The target was methylated-DNA--protein-cysteine methyltransferase, or possibly a single domain of it. Its site comprised helical segments and neighbouring loops, which presented basic and aromatic side chains to a nanobody of 118 residues.

The target had the sequence: MNTQTEFSQEVLKLIKSIPRGKVITYGDIARLAGHPHGARGVGWLLHSCTKSHNLPWQRVLKSRGALSFPANSHHYLLQKELLEKEDIIIINGHVDLKKYSWDGEP

The starting nanobody had the sequence: QVQLVESGGGLVQPGGSLRLSCAASGFTLSGYVMIWVRQAPGKGPEWIAYIDPSGKIERDDSTKGRFTISRDNAKNTLYLQMTSLKPEDTALYYCAREEEDSEMKFYRGPGTQVTVSS

The predicted pose of the binder on its target:
């Protein structure tokens, strides 16, 4: 809501806009928000704001489409379940970015 | 057990300087991505800067010319040097460490309050 950084506001706006059935990486969100090396900032914003902003956190992946948590951890299994409900196929902990990646365009 | 304790905050006049410290215990600070973040009451969270294990630094543009992240590996301590402070810098400042194998889970300290007011 505030305007202390445009990066934070742009990141939250982008994450809210990820379509159902699509995914994007932390790094690509940072690049689209104007700070290509700010992927850790994206991670912090997801950590801090997901509940309060009802963000589709499951749609944000590590590089090469890896799920965001250690394999078979509680949050890994939840992310996997949520993505599968969106008809996204996960193989060996990875989503095929060629098939499911969002490019940030409406 | 991972613990982070921030210090060095306080009341300062506009244009002033502060150096924040983050004492780390339970892990070797230089082996992890470490990040400074802040949040003012009623406002969204902001990242400020991070330093990775190789020593590479990334900063948000809004504070880039005024705030500098650094670390002292011998003391296992992270620092944020703040200069040219403005009222809009008033916030609770935290250091944080990424959890292993996650990019959206962090350990953080309780934070240290910085208040910039005349």
């Amino acid at each position: 809501m505030n305007t202390q950084t445009e990066f934070s506001q742009e990141v939250l706006k982008l994450i809210k806009s990820i379509p159902r059935g699509k995914v994007i990486t932390y790094g690509d969100i940072a690049r689209l928000a104007g700070h290509p090396h700010g992927a850790r900032g994206v991670g912090w914003l997801l950590h801090s704001c997901t509940k309060s902003h009802n963000l589709p956190w499951q749609r944000v992946l590590k590089s090469r489409g890896a799920l965001s948590f250690p394999a078979n951890s509680h949050h890994y299994l939840l992310q996997k379940e949520l993505l599968e409900k969106e008809d996204i196929i996960i193989i060996n902990g990875h989503v095929d970015l060629k098939k499911y990646s969002w490019d940030g365009e409406p | 057990q991972v613990q982070l304790v921030e210090s060095g905050g306080g009341l300062v006049q506009p244009g002033g300087s502060l150096r924040l410290s983050c004492a780390a215990s339970g892990f070797t600070l230089s082996g992890y991505v470490m990040i400074w973040v802040r949040q003012a009451p009623g406002k969204g969270p902001e990242w400020i800067a991070y330093i990775d294990p190789s020593g590479k630094i990334e900063r948000d543009d809004s504070t880039k010319g005024r705030f500098t992240i650094s670390r002292d590996n011998a003391k296992n301590t992270l620092y944020l040097q703040m200069t040219s402070l403005k009222p809009e810098d008033t916030a609770l400042y935290y250091c944080a460490r990424e959890e292993e194998d996650s990019e959206m889970k962090f350990y953080r300290g309780p934070g240290t309050q910085v208040t910039v007011s005349s």

None of the binders was made or assayed; all structures and binding effects were predicted. Residues were numbered sequentially along each chain, not by an antibody scheme, and those not identified as the target's belonged to the binder. Initially, the framework met the target's N-terminal region and the helix bearing its Trp44, CDR2 lay by target His37, and CDR3 reached from target Arg40 to target Phe69 and Pro70.

The first candidate, Glu100Tyr, replaced a CDR3 glutamate that only grazed target Pro70. Predicted affinity after this mutation was reduced, and the starting nanobody remained the working design. The complex could not be modelled reliably, so no contacts explained the loss.

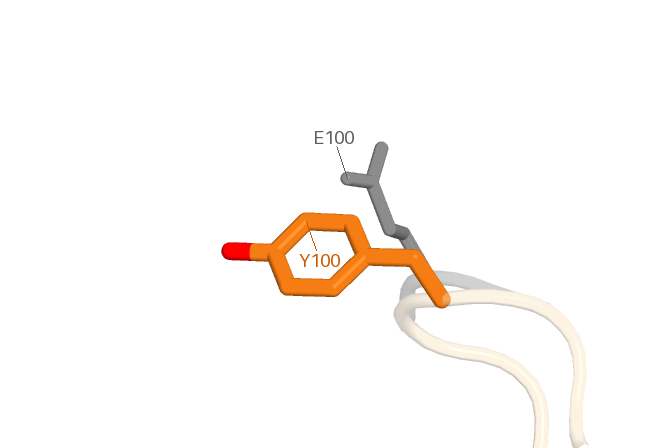
Glu100Tyr, with the old side chain in gray and the new in orange; target residues, blue in other close-ups, were too distant to be drawn. Dashes in these pictures mark polar contacts in a single prediction; the text counts only contacts that most of the models share.

Tyr50Leu removed a CDR2 tyrosine that hydrogen-bonded to the backbone of target His37 and rested on target Arg40. Introduced into the binder, it left computed affinity about the same and was not retained. Leucine touched target Gly38 instead, and new contacts elsewhere, including a backbone hydrogen bond from Trp47 to target Ser8, may have offset the losses.

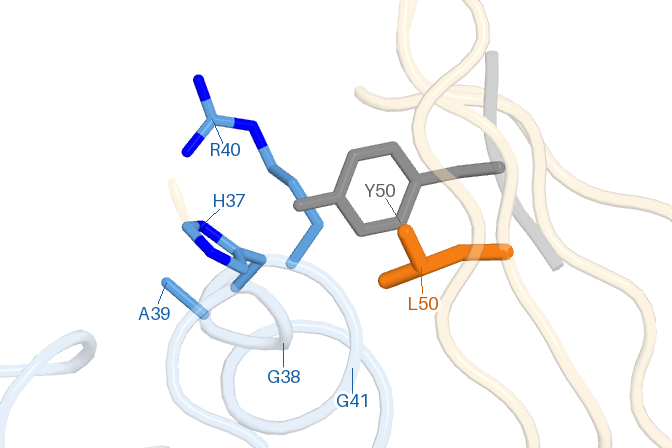
Tyr50Leu beside target His37, Gly38 and Arg40.

Phe106Trp enlarged a CDR3 ring lying against target Gly43, Trp44 and His47. This candidate was expected to come out level with the working design, which was kept. The indole reached target Arg40, but Glu103 lost its salt bridge to that residue, suggesting an even trade.

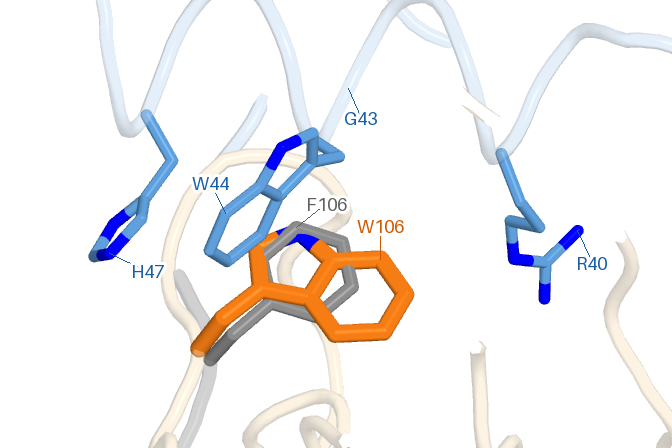
Phe106Trp with target Arg40, Gly43, Trp44 and His47.

Ile35Lys/Ser102Gly/Glu103Thr altered CDR1 and CDR3. Ile35 had brushed target Arg40 and Trp44, Ser102 had bonded to the backbone of target Ser68, and Glu103 had paired with target Arg40 while touching target Tyr26 and Lys62. The combination greatly weakened the predicted interaction and was discarded. No dependable pose emerged; removing an acid and adding a base near the arginine may have been unfavorable.

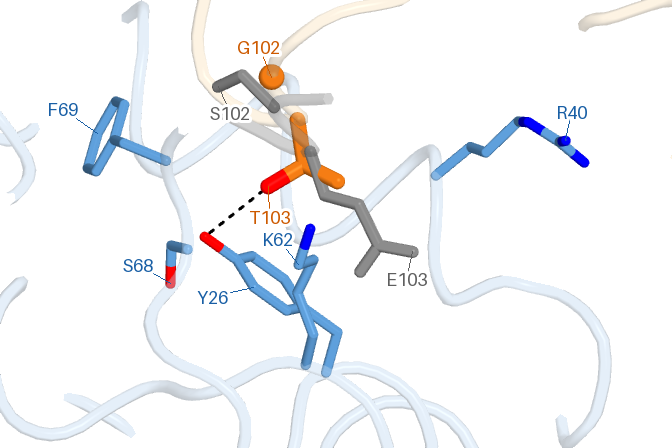
Glu103Thr and Ser102Gly with target Tyr26, Arg40, Lys62 and Ser68.

Val33Ile/Glu100Tyr/Lys105Leu changed the CDR1 valine on target Arg40, the glutamate near target Pro70, and a CDR3 lysine against target Phe69 and His75. Predicted affinity improved, and this became the working design. Ile33 and Leu105 kept their predecessors' partners, Tyr100 settled on target Pro70, and Asp101 gained a salt bridge to target Arg40. Leucine plausibly suited the aromatic patch better than a charged lysine, but no single mutation could be credited, and Glu100Tyr alone had been unfavorable.

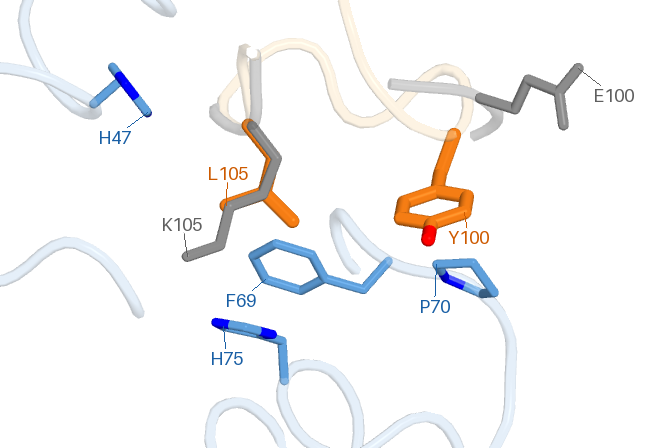
Lys105Leu and Glu100Tyr with target Phe69, Pro70 and His75.

Asp101Phe/Leu105Asn/Phe106Met replaced the aspartate bridging target Arg40 and Lys62, the leucine on target Phe69 and His75, and the ring against target Trp44 and His47. Together they severely compromised modelled affinity and were dropped. The binder could not be placed with confidence, possibly because charge pairing and nonpolar packing were disturbed at once.

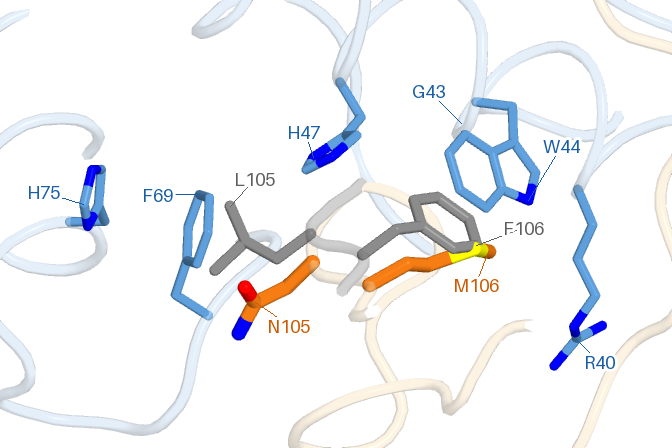
Phe106Met and Leu105Asn with target Trp44, His47, Phe69 and His75.

Ile33Val/Tyr50Trp/Tyr100Asn altered Ile33 and Tyr50, both against target Arg40, and the tyrosine on target Pro70. It was predicted to fall behind the working design and was set aside. The new residues kept that packing, but position 50 lost its hydrogen bond to target His37 and Asp101 its salt bridge to target Arg40. Either loss could have contributed.

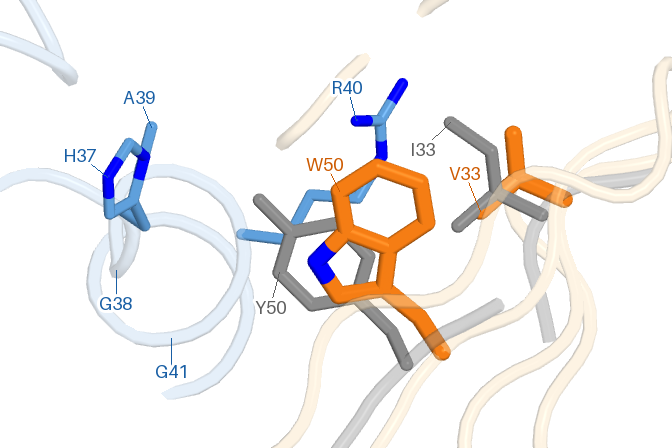
Tyr50Trp and Ile33Val with target His37, Gly38 and Arg40.

Arg59Leu/Glu103Trp/Leu105Trp changed a CDR2 residue whose backbone bonded to target His35, the glutamate paired with target Arg40, and the leucine on target Phe69 and His75. The computed interaction was much weaker, and the candidate was rejected. Without a trustworthy pose, crowding by the tryptophans remained a conjecture.

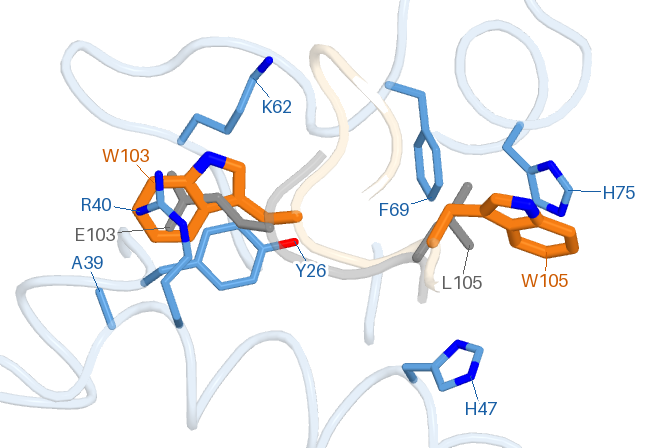
Glu103Trp and Leu105Trp with target Tyr26, Arg40, Phe69 and His75.

Asp101Ile/Leu105Tyr/Phe106Asn again replaced the aspartate between target Arg40 and Lys62, together with the side chains on target Phe69 and Trp44. Predicted affinity fell sharply, and the working design stood. No reliable complex was obtained, although the loss of both the acid and the ring at 106 offered a plausible cause.

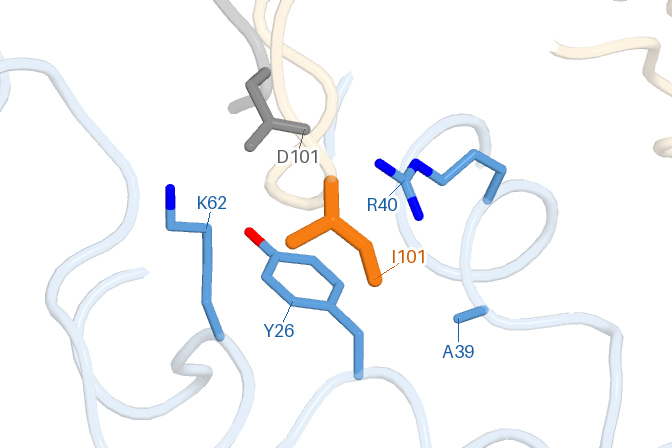
Asp101Ile, laid onto the earlier design's pose, with target Tyr26, Arg40 and Lys62.

Phe106Trp then recurred, with the phenylalanine still against target Gly43, Trp44 and His47. In this background it gave an improved computed affinity and was carried forward. Tryptophan again spanned target Arg40, Trp44 and His47, a surface suited to a broad ring that can meet both cations and aromatics. This time Glu103 kept its salt bridge, which may explain why a previously neutral mutation now helped.

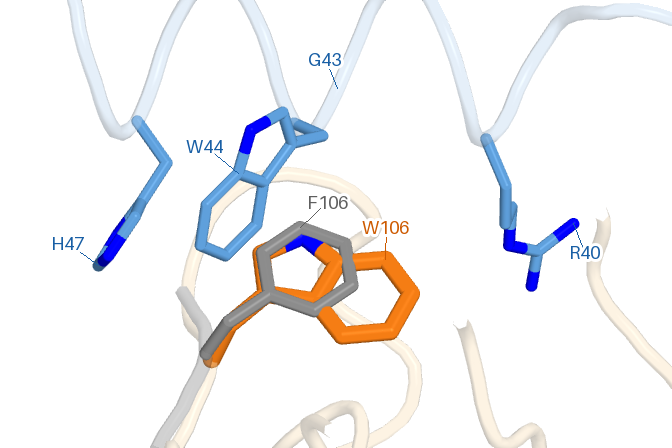
Phe106Trp beside target Arg40, Gly43, Trp44 and His47.

Leu105Thr shortened the side chain resting on target Phe69 and His75. The candidate was expected to trail the working design and was not kept. Threonine only skimmed target His47 and Phe69, and Asp101 lost its salt bridge to target Lys62. A small polar residue probably covered the aromatic patch poorly.

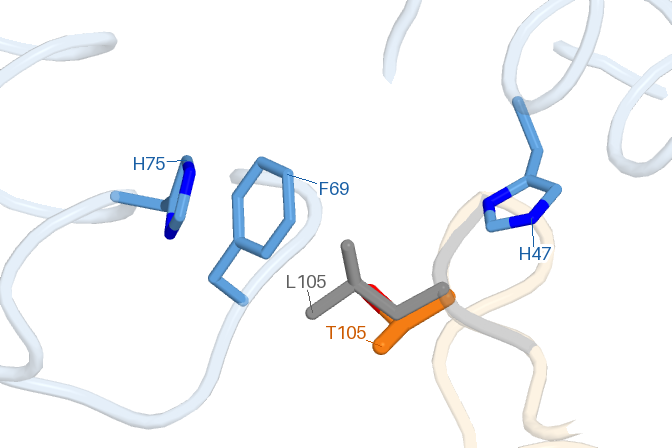
Leu105Thr with target His47, Phe69 and His75.

Trp106Gln exchanged the indole on target Arg40, Trp44 and His47 for an amide. It greatly weakened the modelled interaction and was discarded. The pose was uncertain, but a flexible polar side chain presumably could not replace the ring's flat packing surface.

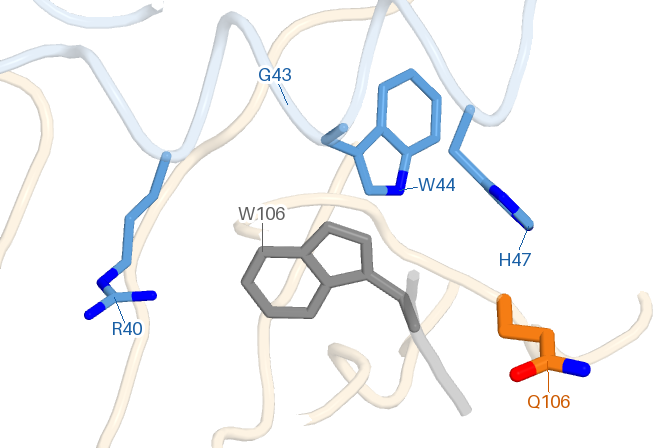
Trp106Gln with target Arg40, Trp44 and His47.

Ser102Trp enlarged a small CDR3 residue that now touched target Phe69. Predicted affinity was greatly reduced, so serine stayed. Tryptophan reached target Lys62, Ser68, Phe69 and Pro70, but Tyr100 left target Pro70 and Leu105 left target His75. The added bulk seemed to gain its contacts at its neighbours' expense.

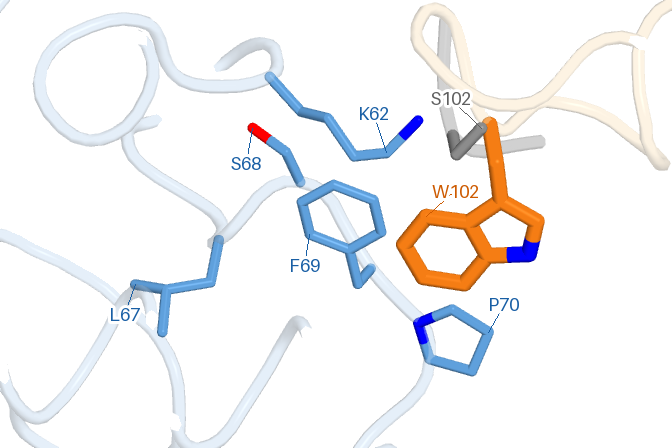
Ser102Trp with target Lys62, Ser68, Phe69 and Pro70.

Tyr100Glu/Glu103Pro/Trp106Phe reverted the rings on target Pro70 and Trp44 to their starting residues and replaced the glutamate paired with target Arg40. These mutations gave a far lower computed affinity and were not adopted. Pro103 touched target Tyr26 and Lys62, but positions 103 and 106 both lost target Arg40, as did the Asp101 salt bridge. This retreat from the arginine was a likely cause, perhaps compounded by proline's constraint on the loop.

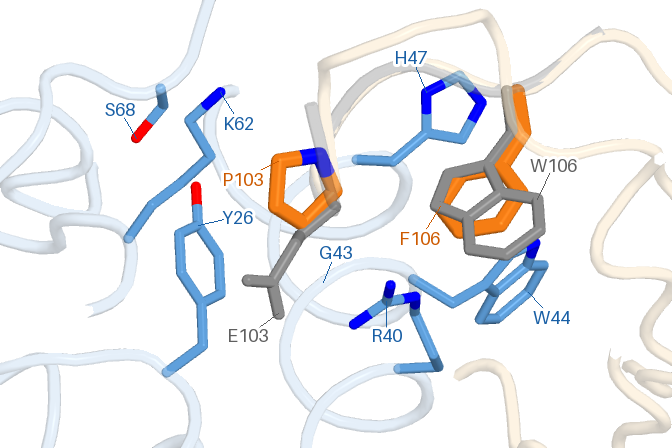
Glu103Pro and Trp106Phe with target Tyr26, Arg40, Trp44 and Lys62.

Tyr100Lys placed a positive charge where the ring had covered target Pro70. It was predicted to come out behind the working design, which was unchanged. Lysine scarcely reached the proline, and Asp101 lost its salt bridges to target Arg40 and Lys62. Every replacement of Tyr100 had coincided with loss of the arginine bridge, suggesting that the tyrosine helped to position its neighbour.

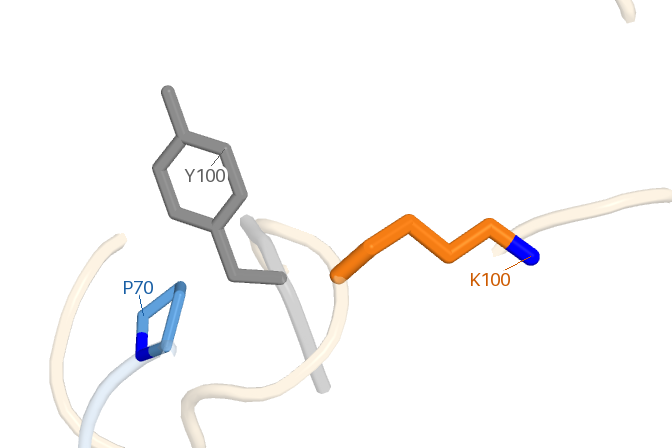
Tyr100Lys beside target Pro70.

Ala96Thr altered a residue at the base of CDR3 in marginal contact with target Trp44. It weakened the predicted interaction drastically and was rejected. No credible pose showed why, though there may have been too little room for a branched side chain.

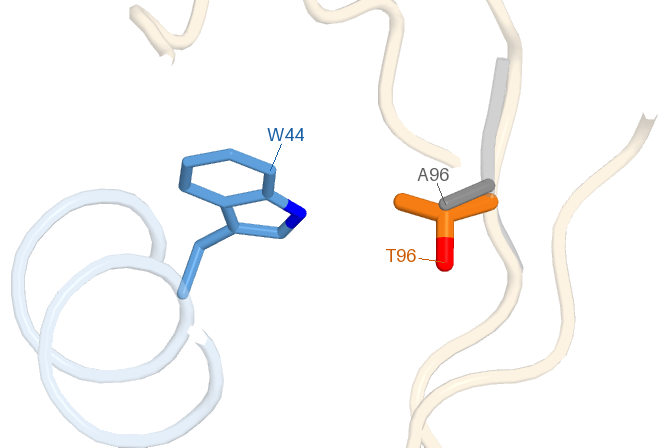
Ala96Thr beside target Trp44.

Leu105Tyr substituted a ring for the leucine on target Phe69 and His75. Modelled affinity was reduced, and leucine was retained. Tyrosine kept both partners and added a hydrogen bond to the histidine, so the contacts did not account for the result.

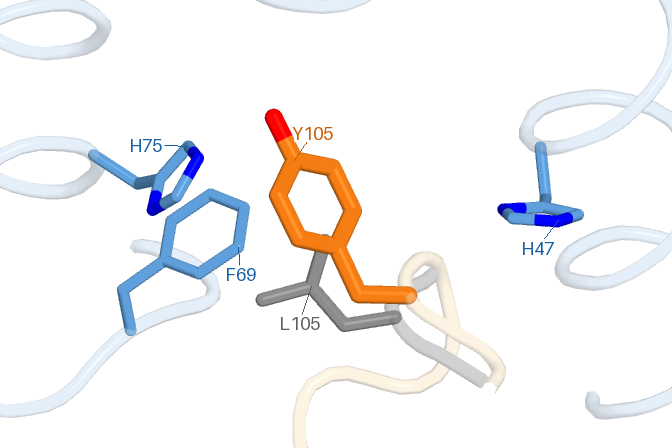
Leu105Tyr with target His47, Phe69 and His75.

Glu103Tyr replaced the glutamate that lay against target Tyr26 and formed a salt bridge with target Arg40. Introduced alone, it improved predicted affinity and entered the working design. Tyrosine packed among target Tyr26, Ala39, Arg40 and Lys62 and hydrogen-bonded to the arginine, while framework Lys43 gained contact with target Thr3. Broader packing with a polar tip apparently outweighed the lost charge pair, perhaps because Asp101 still supplied one.

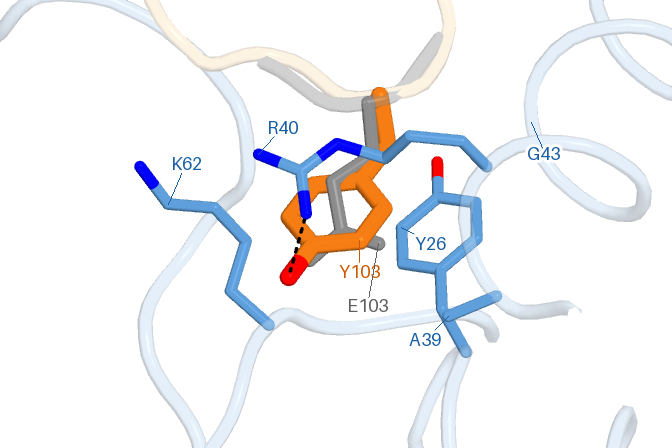
Glu103Tyr with target Tyr26, Ala39, Arg40 and Lys62.

Tyr103Ile put an aliphatic side chain in place of that ring among target Tyr26, Ala39, Arg40 and Lys62. It was expected to bind less well than the working design and was not kept. Isoleucine lost both target Ala39 and the hydrogen bond, suggesting that hydrophobicity alone could not match tyrosine's reach and hydroxyl group.

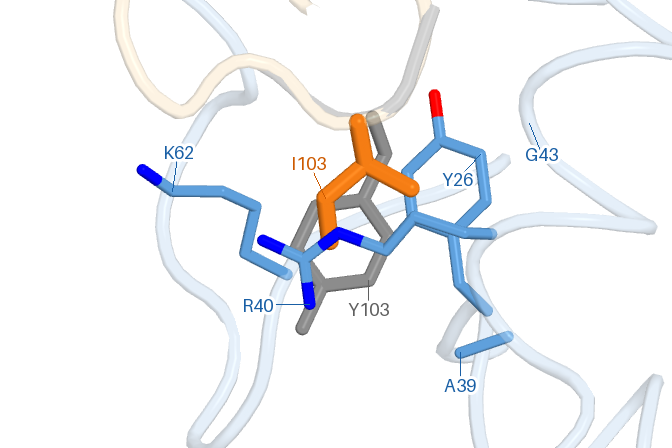
Tyr103Ile with target Tyr26, Ala39, Arg40 and Lys62.

The best design overall carried Val33Ile/Glu100Tyr/Glu103Tyr/Lys105Leu/Phe106Trp. It was predicted to bind far better than the starting nanobody, and its interface was modelled with confidence.

Its sequence was: QVQLVESGGGLVQPGGSLRLSCAASGFTLSGYIMIWVRQAPGKGPEWIAYIDPSGKIERDDSTKGRFTISRDNAKNTLYLQMTSLKPEDTALYYCAREEYDSYMLWYRGPGTQVTVSS

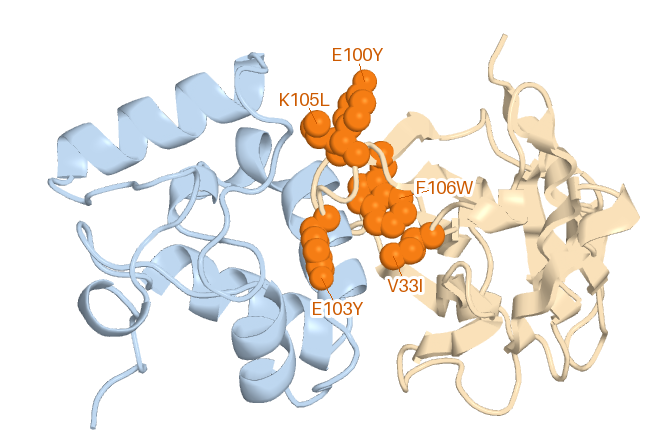
The final complex, with the target in pale blue, the binder in pale orange and the side chains that differed from the start as orange spheres.

Taken together, the predictions favored a binder whose CDR3 surrounded target Arg40 and covered the adjacent aromatic surfaces. They preferred tyrosine at 103, which combined packing with a hydrogen bond, and, in the improved background, tryptophan at 106, across target Arg40, Trp44 and His47. Aspartate at 101 appeared to supply the charge complement to target Arg40 and Lys62, although it was never mutated alone. Leucine at 105 suited target Phe69 and His75 better than threonine or tyrosine did, and tyrosine at 100 was favored on target Pro70 once Ile33 and Leu105 were present. Outside CDR3, Ile33 and Tyr50 also flanked the arginine, though position 50 had tolerated leucine in the starting design. The predictions argued against threonine in place of Ala96, a bulky ring at 102, lysine at 100 and loss of the aromatic ring at 106, and against adding contacts that displaced those of neighbouring residues.